Residue replacements in a nanobody against a HAD family phosphatase

The target was a HAD family phosphatase from a Lachnospiraceae bacterium.

Target sequence: MWKELLDNTEAVLFDLDGTVVDSMWIWKDIDIEYFKKCGIDLPPAYQKEIEGLSFYETAVYTHDNYIPWVSVETLMDDWNEMAFEYYANTVKTKDYVREFLEYLRSREFKIGIVTSNSRILCHTTLKNNGLLGYFDCIITGETEGAGKPFPDVYINCARGLGVSCDKCLVFEDLVNGIIAGNRAGMTTVAIYDEYSKYQWDEKCSIADYNIMSYKEIADEVSCP

Starting nanobody: QVQLQESGGGLEQAGDSLRLSCAASGLTYSTFLMGWFRQAPGKEREFVAYIFSRSGRTYYTNSVKGRFTISRDNAKNTVYLQMNSLKPEDTAVYYCARIVGLGSLRGGDGFDYWGQGTQVTVSS

All structures here, and all gains, losses and neutral effects, were computed rather than measured.

The first mutant combined Y59V, R106F and G108R, and was predicted to be detrimental to binding. The binder's Y59 had rested against target F84 and I120, and its R106 had paired with target D31. The mutant could not be placed reliably, so its contacts offered no explanation. The starting design remained the incumbent.

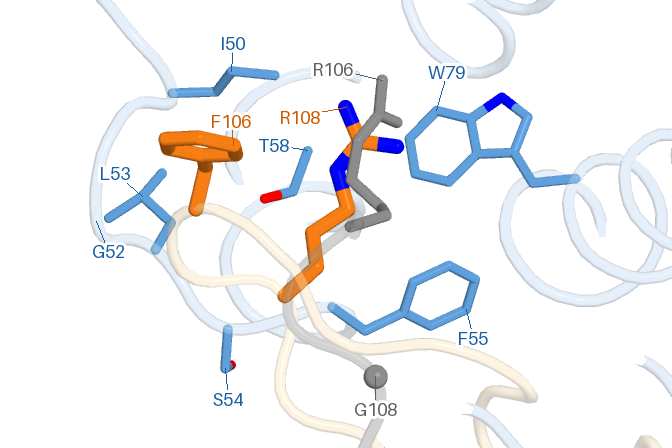
R106F and G108R laid onto the earlier pose near target I50, F55 and W79, with old side chains gray, new ones orange and target residues blue. Each close-up shows one of several predicted models, with close polar atoms joined by dashes; the text follows the consensus of the predictions, so the two can differ.

Under G103S and S104A, predicted affinity went up. Where glycine had only grazed the target, S103 hydrogen-bonded to target W27. A104 kept its predecessor's contact with target S116 and added a backbone hydrogen bond to N117. Both CDR3 replacements entered the incumbent.

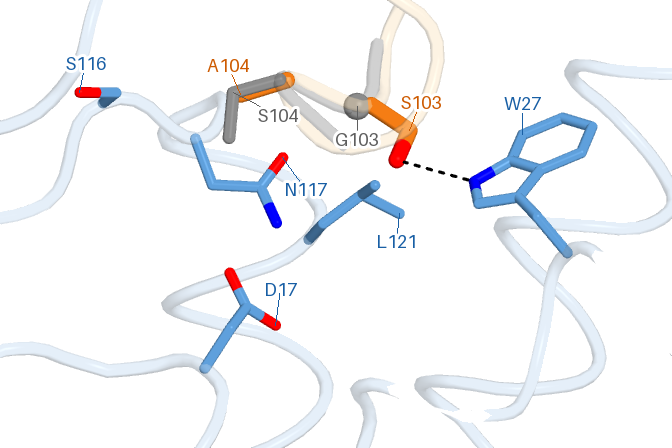
G103S and S104A beside target W27, S116 and N117.

Once S53R, S103G and L105H were introduced, the modelled interaction weakened. R53 gained salt bridges to target E73 and D77, but binder positions 103 and 105 lost their hold on target W27, and G107 its backbone bond to target F55. Those losses may have outweighed the new charge pairs.

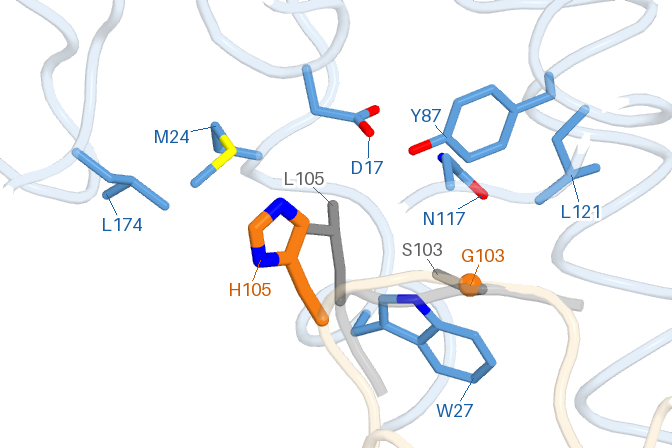
L105H and S103G near target D17, M24 and W27.

Given Y29W, expected binding was essentially unaltered. Neither ring made a lasting contact with the target in this background, which may explain the indifference. The incumbent kept its tyrosine.

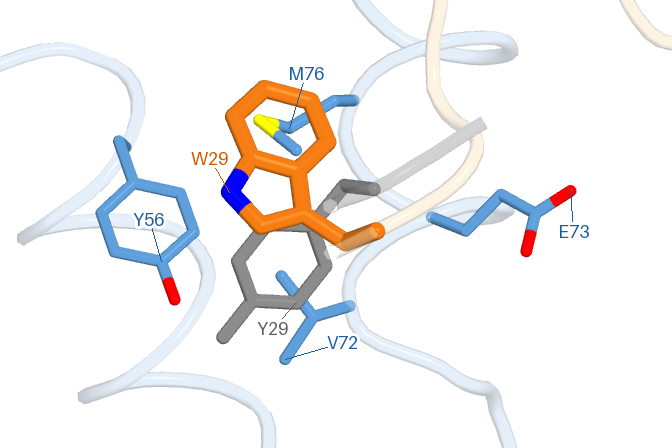
Y29W near target Y56, E73 and M76.

The S53R, L105H and D109R mutant was predicted to be far better able to bind, and became the incumbent. R53 formed a salt bridge with target D77, H105 gave target D17 a hydrogen bond that a leucine side chain cannot make, and R109 brushed target E142. Two of these replacements had fared poorly alongside S103G, suggesting that keeping S103, adding R109, or both mattered.

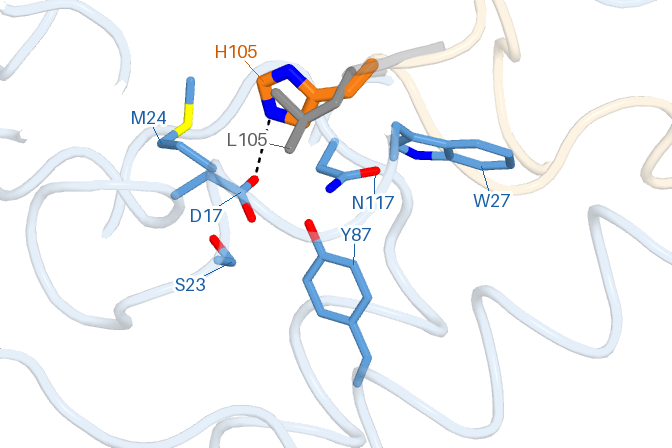
L105H beside target D17, M24 and W27.

For predicted binding, Y29I, L33F and Y50F together were strongly detrimental. Y29 now lay against target Y56 and M76, and isoleucine held neither. Binder position 33 traded target I120 for the polar D77 and N80, plausibly poorer partners for a hydrophobic side chain, while F50 kept target I120 and added F84.

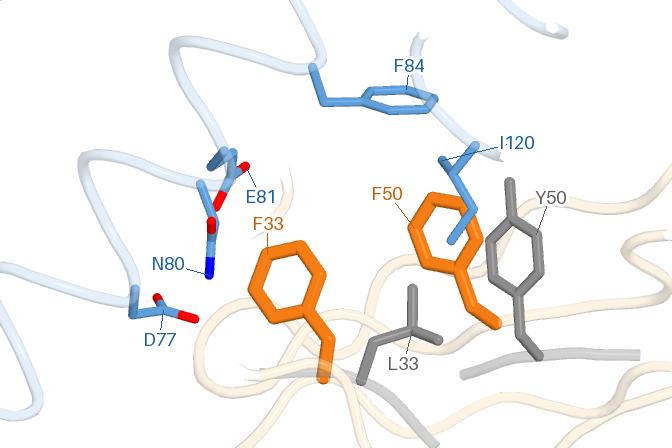
Y50F and L33F near target N80, F84 and I120.

With V100Y, G108V and G110N, computed affinity went down sharply. Y100 reached target Y56 and M76, and V108 made a backbone bond to target L53, but the binder's G107 lost its bond to target F55. Glycine permits unusual backbone angles, so replacing two may have strained CDR3.

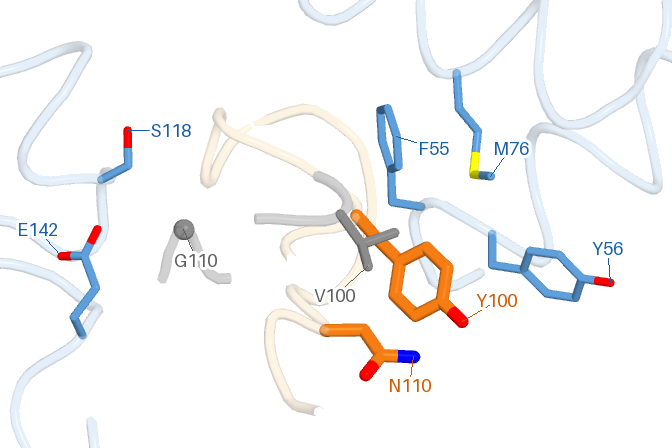
V100Y and G110N near target Y56, M76 and E142.

When R57V, L102G and A104S went in, the modelled interaction weakened greatly and the pose shifted. Valine gave up R57's salt bridges to target E81 and E85. Glycine removed L102's hydrophobic contacts with target F84, I120 and L121, and S104 scarcely met the target. Any of these could have contributed.

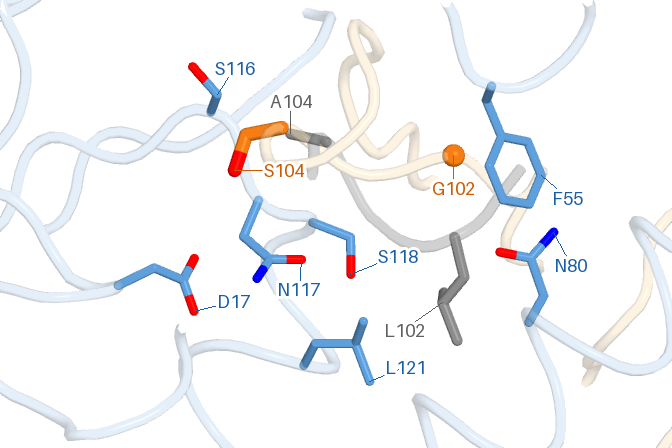
L102G and A104S near target N80, S116 and L121.

Given S103G alone, expected binding was greatly diminished. The hydrogen bond to target W27 vanished, and the binder's L102, H105 and R106 lost contacts with target F84, D17 and I50, respectively. The serine thus appeared to brace the surrounding loop as well as touch the target.

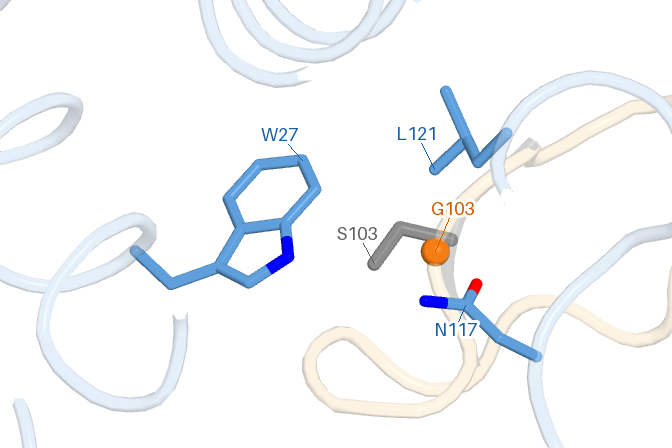
S103G beside target W27, N117 and L121.

The F32V, S55T and S103H mutant was predicted to be far less able to bind. H103 kept a hydrogen bond to target W27 and added one to Y87, T55 bonded to target E81, and position 32 moved from target N80 and E81 to M76 and D77. However, the binder's H105 lost its bond to target D17. The bulkier H103 may have disturbed its neighbours, though it was not tested alone.

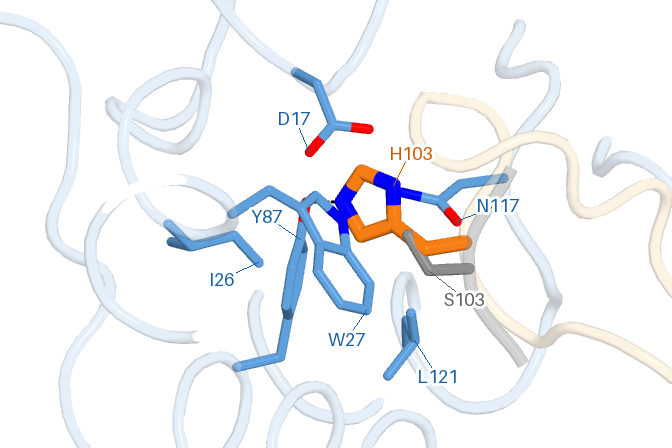
S103H among target W27, Y87, N117 and L121.

As far as computed binding went, F32Y, R53L and S55F were very detrimental. Y32 gained a hydrogen bond to target E81, but leucine forfeited R53's salt bridge with target D77, and neither L53 nor F55 found a stable partner. Hydrophobic side chains probably suited this acidic helix poorly.

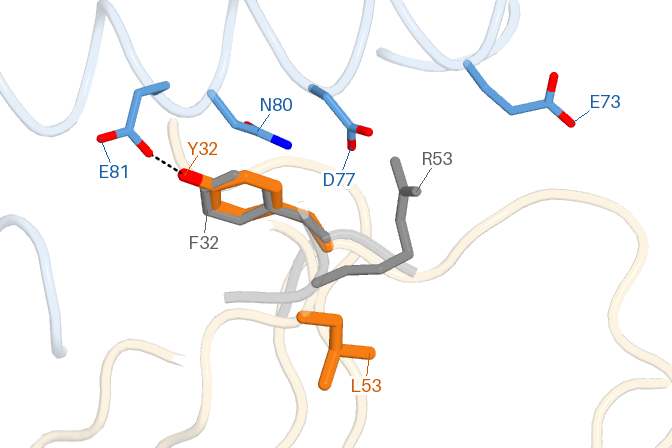
F32Y and R53L near target E73, D77, N80 and E81.

Under R57S and A104S, predicted affinity fell steeply. S104 kept the backbone bond to target N117 and added another through its hydroxyl, whereas S57 lost the arginine's contacts with target E81, F84 and E85. That made position 57 the likelier cause, without proving it.

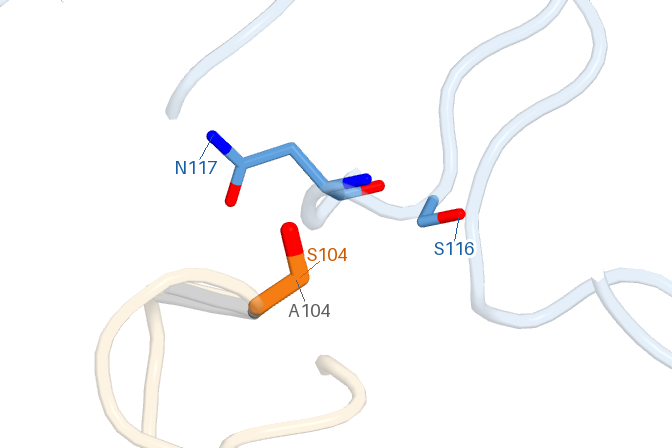
A104S beside target S116 and N117.

After F52L and G101Q were introduced, the modelled interaction became much weaker. Leucine lost the ring's contact with target F84. Q101 settled against target F55, while the binder's G107 lost its backbone bond to that same residue. Lost aromatic packing or crowding in CDR3 could each have been responsible.

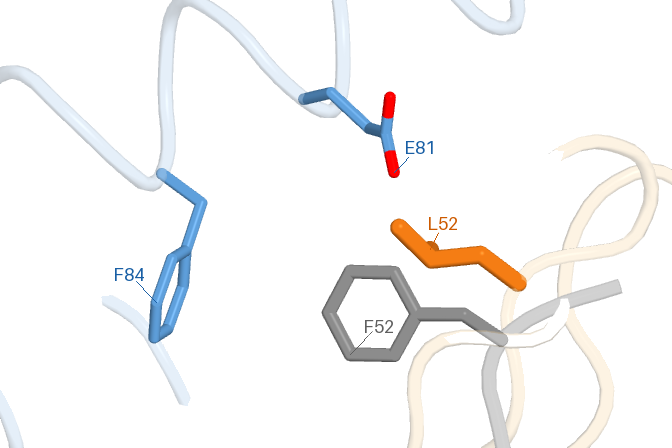
F52L beside target E81 and F84.

With L102M, expected binding was much diminished. Methionine still met target F84 and L121, but the contact with target I120 and the backbone bond to S118 disappeared. The pose shifted, and the binder's V100 and A104 lost backbone bonds too. The site apparently favored leucine's branched shape over hydrophobicity alone.

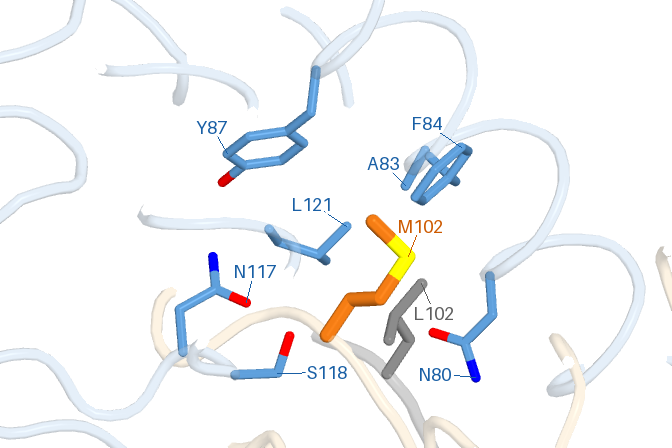
L102M among target N80, A83, F84 and L121.

The I99G mutant was predicted to be better able to bind, and became the incumbent. Isoleucine had only skimmed target I120, and glycine made no lasting contact, so the benefit looked indirect. The binder's F52 exchanged target E81 for I120, while its R54 and S55 engaged that glutamate. Removing bulk may have let CDR2 seat better.

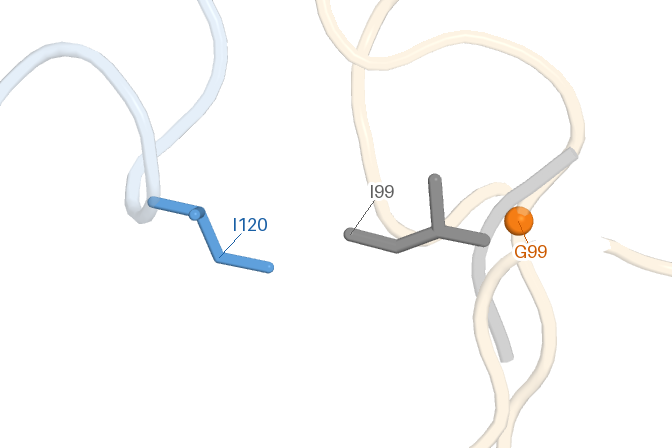
I99G near target I120.

For modelled binding, F52K and R106K were heavily detrimental. K52 paired with target E81 but abandoned F84 and I120. K106 preserved the salt bridge to target D31, yet lost arginine's contact with target W27 and backbone bond to F55. Charge pairing seemed not to compensate for the lost packing.

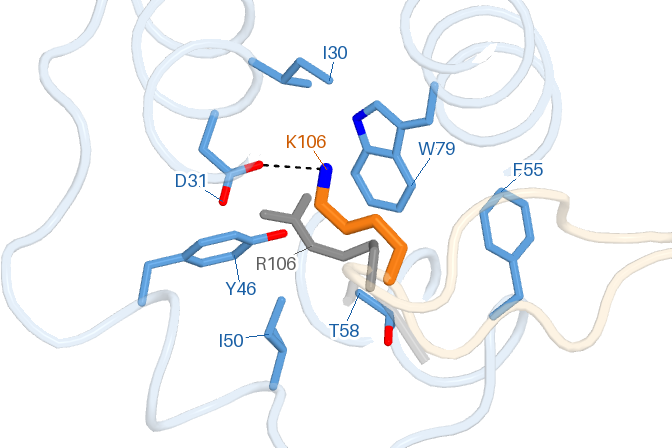
R106K among target D31, I50, F55 and W79.

Under F52V, computed affinity went down. Valine lost the contacts with target F84 and I120, and the binder's R54 and S55 lost contacts with target E81. This single replacement supported a need for the large ring, consistent with the mutants carrying leucine or lysine there.

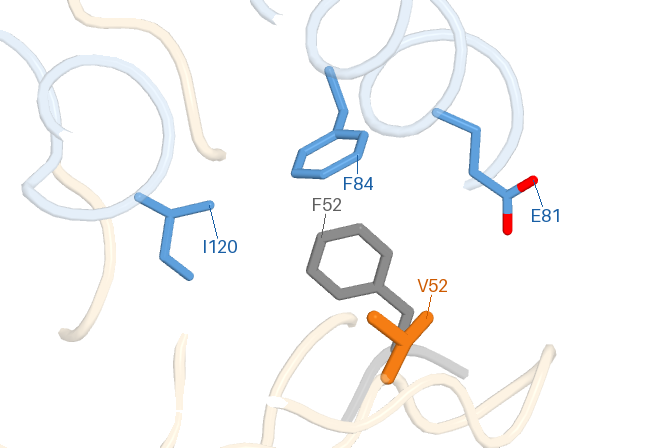
F52V near target E81, F84 and I120.

The best design carried S53R, I99G, G103S, S104A, L105H and D109R. It was predicted to bind far better than the starting nanobody, with a confidently modelled interface.

Final nanobody: QVQLQESGGGLEQAGDSLRLSCAASGLTYSTFLMGWFRQAPGKEREFVAYIFRRSGRTYYTNSVKGRFTISRDNAKNTVYLQMNSLKPEDTAVYYCARGVGLSAHRGGRGFDYWGQGTQVTVSS

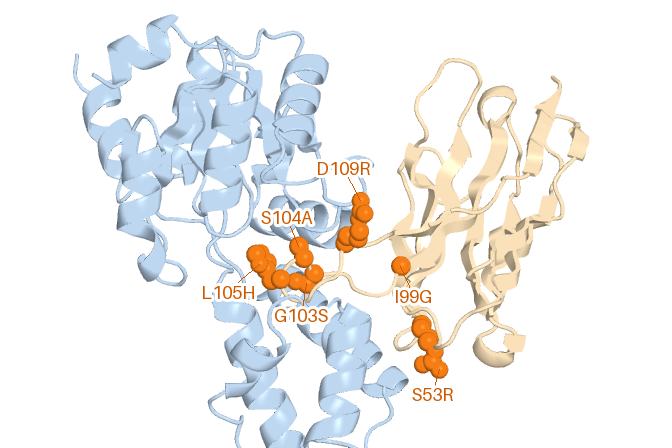
The final complex, with the target pale blue, the binder pale orange and side chains that differ from the start as orange spheres.

The predictions favored a closely fitted CDR3. The clearest preferences were leucine at binder position 102, against target I120 and L121, serine at 103, bonded to target W27, and glycine over isoleucine at 99. Support for the binder's A104, H105, R106 and R109 came only from combined replacements. In the final model they engaged target N117, D17, D31 and G141, respectively, with R106 also lying along target W27, F55 and W79.

In CDR2, the predictions favored phenylalanine at 52, covering target F84 and I120, and appeared to favor arginines at 53 and 57, facing the target's acidic stretch from E73 to E85. They disfavored shrinking F52, reshaping L102 or removing the S103 side chain, as well as combinations that removed those arginines or filled in the binder's glycines at 101, 108 and 110. New contacts generally brought no predicted benefit when CDR3 lost its existing hydrogen bonds.